How does a helical binder cover a surface where hydrophobic side chains lie among charged ones? Burying nonpolar groups is favorable, but stripping water from a charge is costly unless a partner compensates. That is the problem posed by this site on a sel1 repeat family protein from Helicobacter salomonis.

Target sequence: MVFSSVKNVLRTALLLGVCYSGAWADEAYTTQACEDGWSFIYDLESKVEQGEDITEAAIKQVGAKALASFQKATKTGKTCGYEGLGYLYEKGYGVKKNRTKAIQLYQKVANKGYGIGYGRIARLFQNNEKKMLHYLDLCRKAPHSPGGEGRDDKCALAAGLIED

Starting minibinder, 84 residues: GEEEKKEIRELIELLKELIEKLKKSKDKEEREELIFDGAVVMNLLKLRIKKYGDELKDEEGKEIFKEAKKLIKKARRILKKAAQ

Co-folded model of the target and the binder:
């Protein structure tokens, strides 16, 4: 045996290689363009919650910025873009409100195995208990976790079950 | 009447049980599951209060809704903190 220290170095390098595989799952989902898109939405929604007078034109302008950001994310292959686009159609921010299109976009997220897509769909069925529970079950069974926030607690959050 | 009261009481007792288990649980996966189950049961209870709030006006019904609303407020705080 030439050196035990050489064997120790090789084992350390192998351990570091395993750690890197987890980062790829997270980077496949999100990007800065999505963070920018959500920032526009959160700023808008915070102002509305605080009782500020927000014009329809301002909502349309902010929604257009968020739309461009999420579209940029989808063009670079980031699944978070479909979640963001789904939310814009759900709320009618920068686009005409379209529940069917919102569900289709959230389904694209879910088809990649990210449970948050099913959680968002469950949110749209809060008045249909059977369908809501069905999509919540699909959310908690999704294979990607936590990159798509498919954990049980994140499913409840995505469906809005803990909100005030 | 009596069937709706029974269902609401069962949801109340289940939510109490889930919240007490969550307070004592140290296991990460168990806690995540309890948060999910608790949030679902809490939401089902909210839906029953909304649906039947104007029908159950006798003293028993009023006490059931008062208890349910108090429990929902407590449960929401606990679940929200646990989910952070």
């Amino acid at each position: 045996m030439v050196f035990s220290s050489v064997k120790n170095v090789l084992r350390t390098a192998l351990l570091l290689g395993v750690c890197y595989s987890g980062a790829w799952a997270d980077e496949a989902y999100t990007t800065q363009a999505c963070e920018d898109g959500w920032s526009f939405i959160y700023d808008l929604e915070s102002k509305v919650e605080q009782g500020e007078d927000i014009t329809e034109a301002a909502i349309k302008q902010v929604g257009a910025k968020a739309l461009a950001s999420f579209q940029k994310a989808t063009k670079t292959g980031k699944t978070c873009g479909y979640e963001g686009l789904g939310y814009l159609y759900e709320k009618g921010y920068g686009v005409k409100k379209n529940r069917t299109k919102a569900i289709q976009l959230y389904q694209k997220v879910a088809n990649k195995g990210y449970g948050i897509g099913y959680g968002r769909i469950a949110r749209l069925f809060q008045n249909n208990e059977k369908k809501m529970l069905h999509y919540l079950d699909l959310c908690r069974k999704a294979p990607h976790s936590p990159g798509g926030e498919g954990r049980d607690d994140k499913c409840a959050l995505a469906a809005g079950l803990i909100e005030d | 009447g009596e069937e709706e009261k029974k269902e609401i009481r069962e949801l109340i007792e289940l939510l109490k049980e889930l919240i007490e288990k969550l307070k004592k649980s140290k296991d990460k996966e168990e806690r995540e599951e309890l948060i999910f189950d608790g949030a679902v049961v809490m939401n089902l209870l909210k839906l029953r209060i909304k649906k039947y709030g104007d029908e159950l006006k006798d003293e028993e019904g009023k006490e059931i809704f008062k208890e349910a609303k108090k429990l929902i407020k407590k449960a929401r705080r606990i679940l929200k903190k646990a989910a952070q």

All structures and binding outcomes here are predictions, with no laboratory measurement behind them. The binder meets the target through its second and third helices. Each round edits the best design so far, the incumbent, and is judged against it.

## Round 1: Ala39 and Arg48

Problem: What follows from Ala39→Ser and Arg48→His, both in the binder's second helix?

Solution: Predicted affinity decreases sharply, and no reliable pose emerges. In the incumbent, Ala39 rests against target Leu161 and Ile162, while Arg48 forms a salt bridge with target Glu129. Serine brings a hydroxyl to a nonpolar contact, and histidine is shorter than arginine and mostly neutral. Either could be responsible.

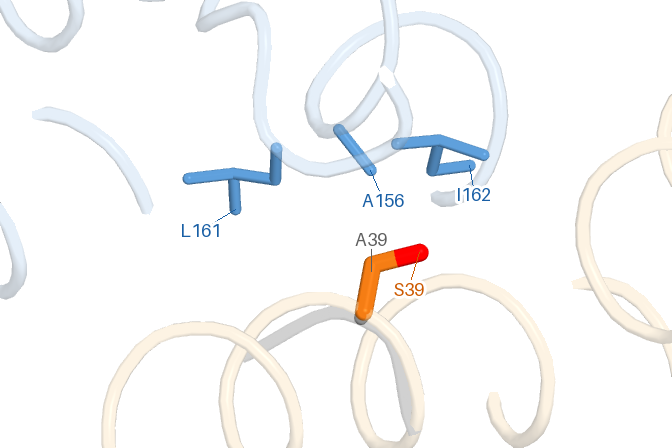
Ala39→Ser overlaid on the earlier pose near target Leu161 and Ile162, with the old side chain gray, the new one orange and target residues blue. Here and below, any dashes link polar atoms that lie close in one sampled model; the text goes by what most predictions agree on, which may be fewer bonds.

## Round 2: Glu32 and Glu33

Problem: Do Glu32→Ala and Glu33→Arg, neighbors in helix 2, help or hurt?

Solution: The variant ranks better and becomes the incumbent. Glu32 pairs with target Arg151 but also lies close to the negative Asp153. Ala32 gives up that bridge and fits against target Gly150 and Asp153, while Arg33 only grazes target Asp152. Less repulsion near these aspartates may explain the gain, though neither edit is tested alone.

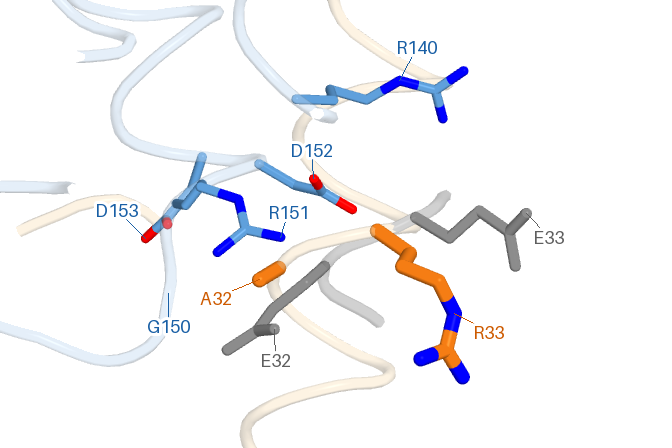
Glu32→Ala and Glu33→Arg beside target Gly150, Arg151, Asp152 and Asp153.

## Round 3: Phe36 and Lys80

Problem: How does the binder fare with Phe36→Trp in helix 2 and Lys80→Val in helix 3?

Solution: It is expected to be a far weaker binder and cannot be placed with confidence. Phe36 nestles among target Leu136, Arg140, Asp152 and Cys155, and Lys80 lies against target Ile162. Tryptophan may be too bulky, or valine too short, but the effects cannot be separated.

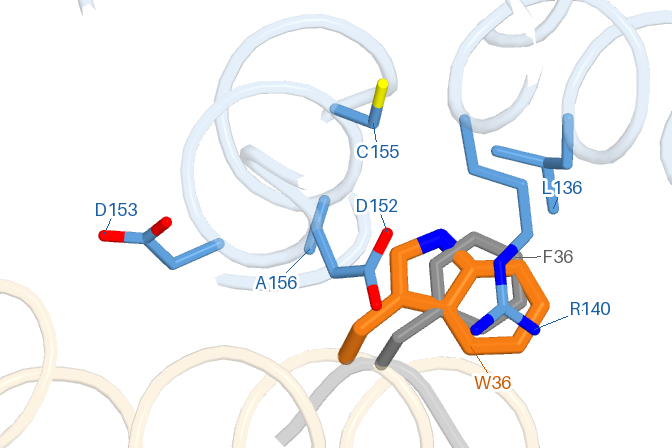
Phe36→Trp among target Leu136, Arg140, Asp152 and Cys155.

## Round 4: Arg48

Problem: What does Arg48→Ala in helix 2 do on its own?

Solution: The design ranks far worse. The salt bridge to target Glu129 disappears, and alanine finds no lasting contact in its place. Because this is a single edit, it points to that charge pair as an important support, and it offers one possible reading of round 1.

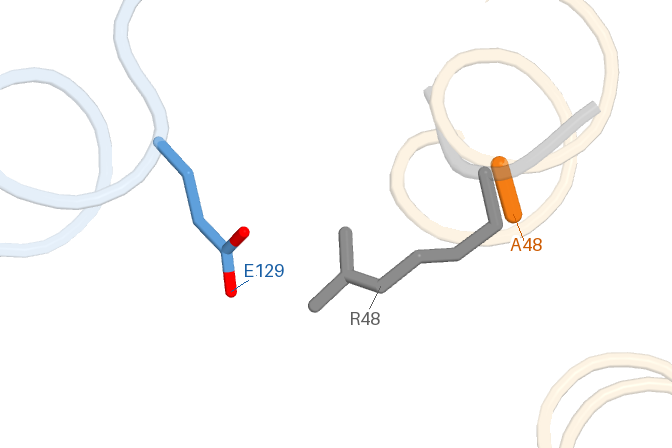
Arg48→Ala opposite target Glu129.

## Round 5: Ala39 and Lys46

Problem: Where do Ala39→Glu and Lys46→Arg, both in helix 2, leave the design?

Solution: There is a large decrease in predicted affinity, and the pose becomes uncertain. Lys46 only brushes target Leu161 and Glu163, and arginine preserves its charge. Glutamate at binder position 39 would push a carboxylate against target Leu161 and Ile162, making it the likelier cause, though an unproven one.

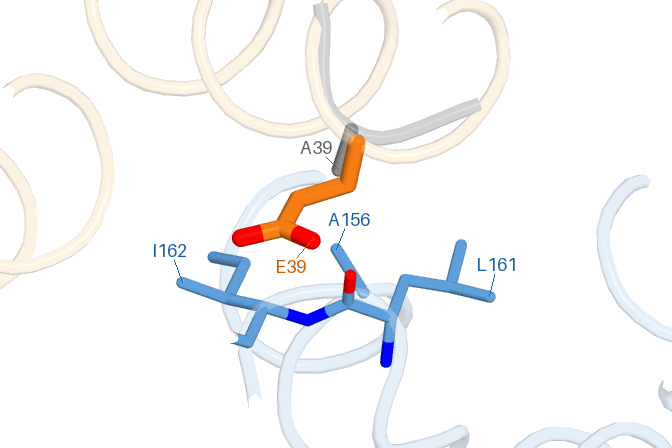
Ala39→Glu overlaid on the earlier pose, with target Ala156, Leu161 and Ile162.

## Round 6: Leu47 and Leu79

Problem: What if two leucines become charged, through Leu47→Arg in helix 2 and Leu79→Glu in helix 3?

Solution: A weaker binder is expected. Arg47 keeps leucine's contact with target Glu129, reaches Met132 and hydrogen-bonds to the backbone of Gln126. Glu79 still touches target Ile162, but binder Ala39 and Lys80 lose that residue, and binder Arg76 loses target Asp164. A charge beside the isoleucine may cost more than the new hydrogen bond returns.

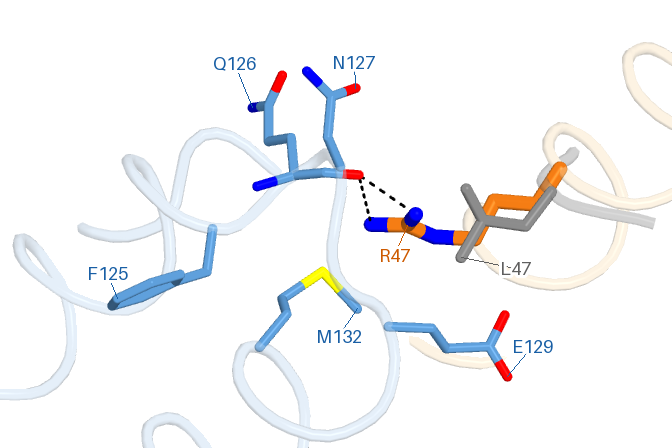
Leu47→Arg near target Gln126, Glu129 and Met132.

## Round 7: Leu47

Problem: How does Leu47→Val in helix 2 compare with the incumbent?

Solution: Predicted affinity is essentially unchanged, so leucine stays. Leu47 leans on target Glu129, whereas the shorter valine makes no persistent contact. That packing apparently contributes little.

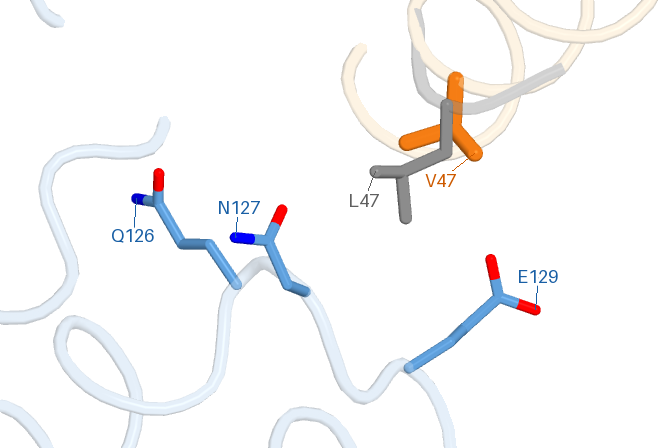
Leu47→Val beside target Gln126, Asn127 and Glu129.

## Round 8: Arg76

Problem: What comes of Arg76→Tyr in helix 3?

Solution: This variant ranks worse. Arg76 lies against Asp164, the target's last residue. Tyrosine instead contacts target Ile162 and Glu163 and hydrogen-bonds to the latter's backbone. A positive charge probably suits this acidic tail better than a neutral ring does.

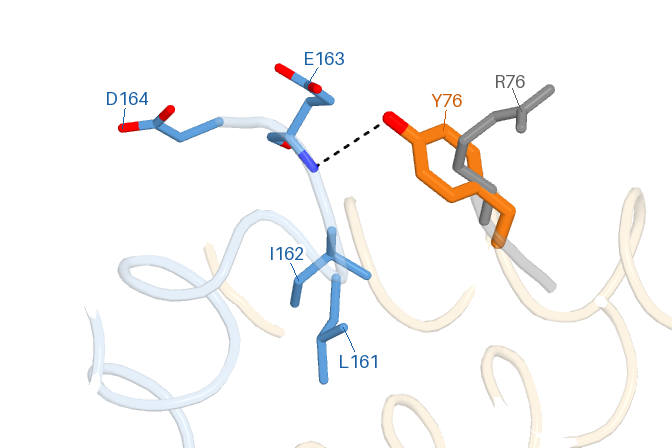
Arg76→Tyr alongside target Ile162, Glu163 and Asp164.

## Round 9: Phe36 and Ala83

Problem: Which way does the prediction move with Phe36→Thr in helix 2 and Ala83→Ile in helix 3?

Solution: Predicted affinity decreases steeply. Of phenylalanine's target partners, threonine retains only Arg140. Binder position 83 shifts from target Leu157 to Ile162, while binder Arg76, Leu79 and Lys80 lose their packing against the tail. Both the missing ring and a disturbed third helix could contribute.

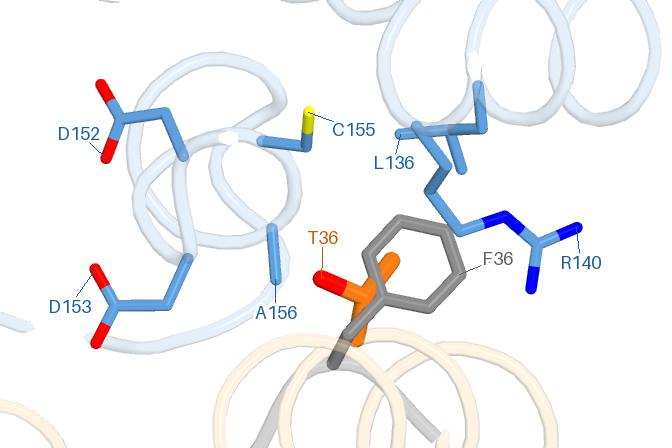
Phe36→Thr facing target Leu136, Arg140, Asp152 and Cys155.

## Round 10: Ile35

Problem: What is the effect of a new positive charge in helix 2, from Ile35→Arg?

Solution: The result is expected to be a much weaker binder. Arginine preserves isoleucine's packing against target Asp153 and adds salt bridges to Asp153 and Asp164. Yet binder Arg76, Lys80 and Ala83 lose target Asp164, Ile162 and Leu157, respectively. The new bridges seem to come at the expense of helix 3, so an edit needs judging across the whole interface.

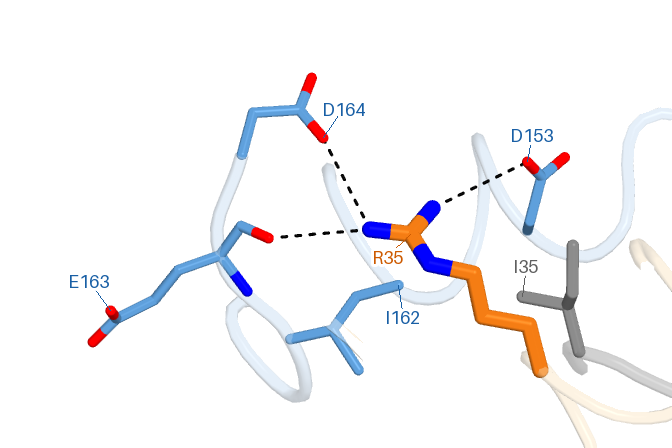
Ile35→Arg with target Asp153, Ile162 and Asp164.

## Round 11: Arg33

Problem: How does the design respond to Arg33→Asn in helix 2?

Solution: It ranks worse. Arginine only skims target Asp152, and asparagine only skims target Arg140 and Asp152, so direct contacts do not explain the result. Longer-range attraction between arginine and the target's acidic residues is one possibility.

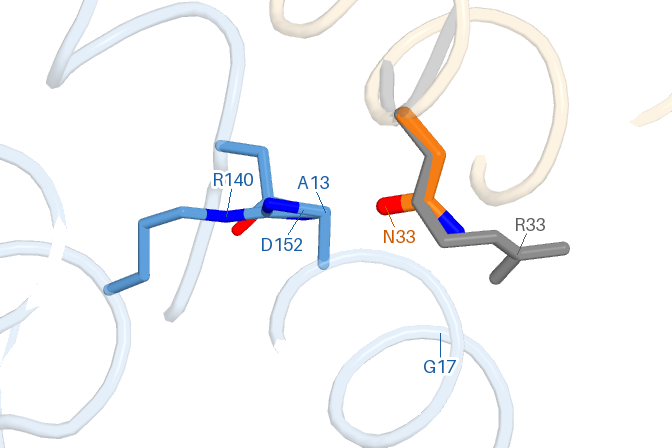
Arg33→Asn near target Arg140 and Asp152, with the old binder overlaid on the new pose.

## Round 12: Arg33 and Val40

Problem: What happens when helix 2 receives Arg33→Tyr and Val40→Pro?

Solution: Predicted affinity decreases greatly, with no dependable binding pose. The old contacts are light: Arg33 with target Asp152, and Val40 with target Leu133, Leu136 and Leu161. Proline lacks the backbone NH needed for helical hydrogen bonding and may distort the helix. Losing arginine's charge could add to the damage.

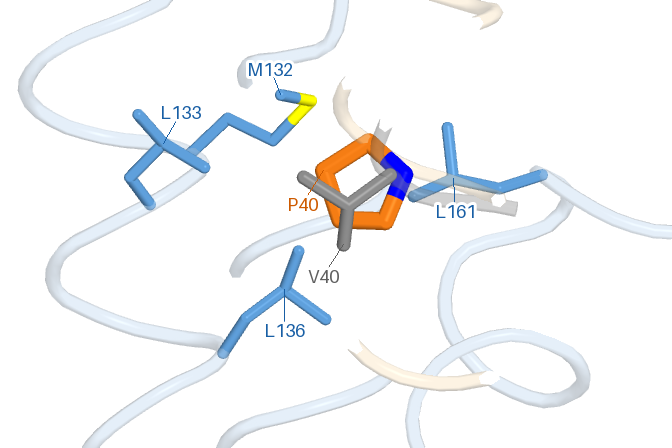
Val40→Pro opposite target Met132, Leu133, Leu136 and Leu161.

## Round 13: Phe36

Problem: What does Phe36→Val, an exchange of hydrophobic residues in helix 2, bring?

Solution: The variant ranks far worse and finds no convincing placement. Valine probably cannot span the surface that phenylalanine covers across target Leu136, Arg140, Asp152 and Cys155, and its branched shape is less suited to a helix. Being nonpolar appears insufficient here.

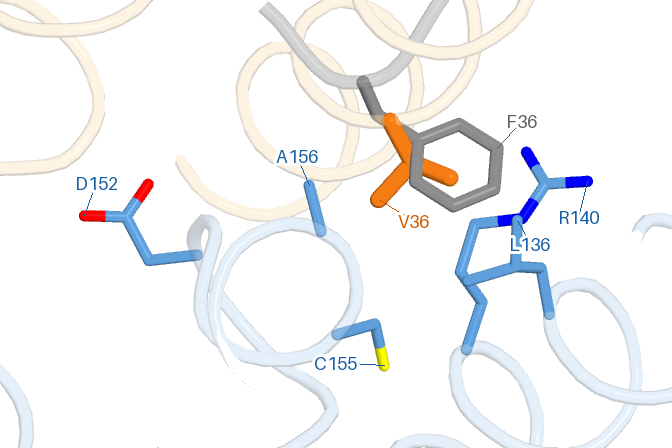
Phe36→Val amid target Leu136, Arg140, Asp152 and Cys155.

## Round 14: Asn43

Problem: What changes when Asn43→Gln lengthens a helix 2 side chain by one methylene?

Solution: Predicted affinity increases, and this design becomes the incumbent. Glutamine keeps asparagine's contacts with target Met132 and Leu161 and adds a hydrogen bond to the backbone of target Gln126. Elsewhere, binder Lys80 gains a salt bridge with target Asp164. The extra reach plausibly gives the amide a partner without sacrificing packing.

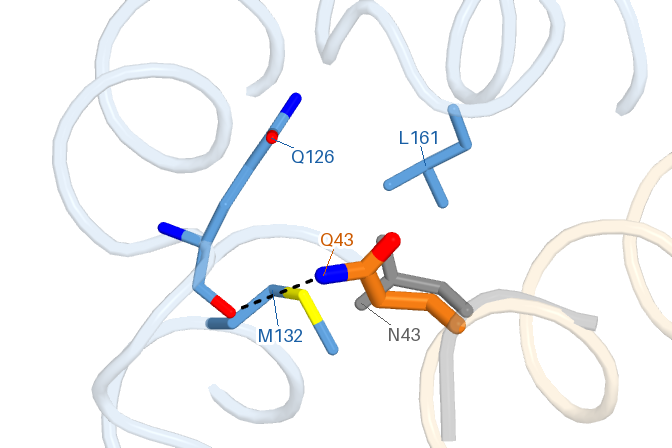
Asn43→Gln with target Gln126, Met132 and Leu161.

## Round 15: Ala39 and Gln43

Problem: How do Ala39→Lys and Gln43→Ser, together in helix 2, affect the design?

Solution: A far weaker binder is expected, and its pose is unresolved. Lysine would put a long, charged chain where alanine meets target Leu161 and Ile162. Serine is probably too short to reproduce glutamine's hydrogen bond to target Gln126. Either edit, or both, may be at fault.

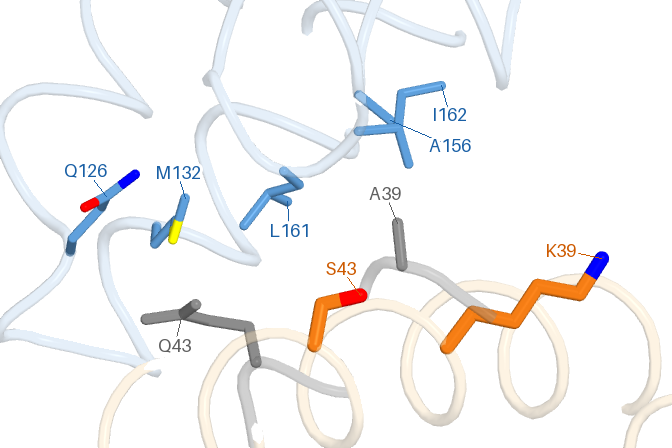
Gln43→Ser and Ala39→Lys near target Gln126, Met132, Leu161 and Ile162.

## What this target wants

The best design is that of round 14, which carries Glu32→Ala, Glu33→Arg and Asn43→Gln. It ranks far better than the start, and its interface is predicted with confidence.

Final sequence: GEEEKKEIRELIELLKELIEKLKKSKDKEERARLIFDGAVVMQLLKLRIKKYGDELKDEEGKEIFKEAKKLIKKARRILKKAAQ

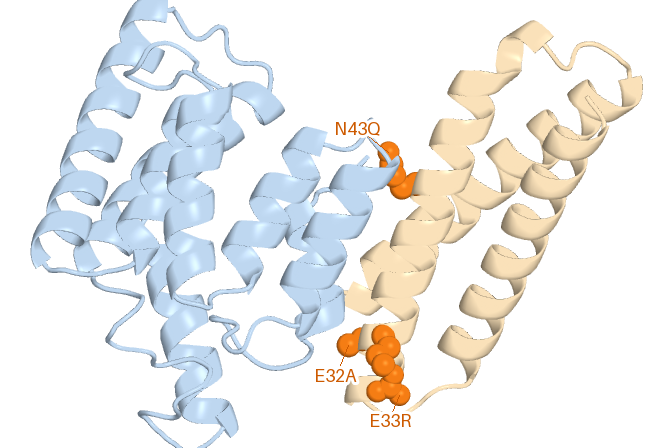
The final complex, with the target pale blue, the binder pale orange and side chains that differ from the start as orange spheres.

The predictions favor an interface carried by the binder's second helix. Position 36 calls for phenylalanine against target Leu136, Arg140, Asp152 and Cys155, and position 48 for arginine paired with target Glu129. Glutamine at 43 reaches the backbone of target Gln126. Near target Asp152 and Asp153, the preferred binder combination is Ala32, Arg33 and Ile35. Position 47 accepts leucine or valine.

A small nonpolar residue looks safest at binder position 39, against target Leu161 and Ile162, although every replacement there comes with a second edit. On helix 3, the predictions favor keeping Arg76 and Lys80 positive beside target Asp164, and Ala83 against target Leu157.

They argue against shrinking Phe36 or removing the charge of Arg48 and, less certainly, against proline within helix 2 or new charges beside target Ile162. An added salt bridge or hydrogen bond is not favored when it costs helix 3 its hold on the target's tail.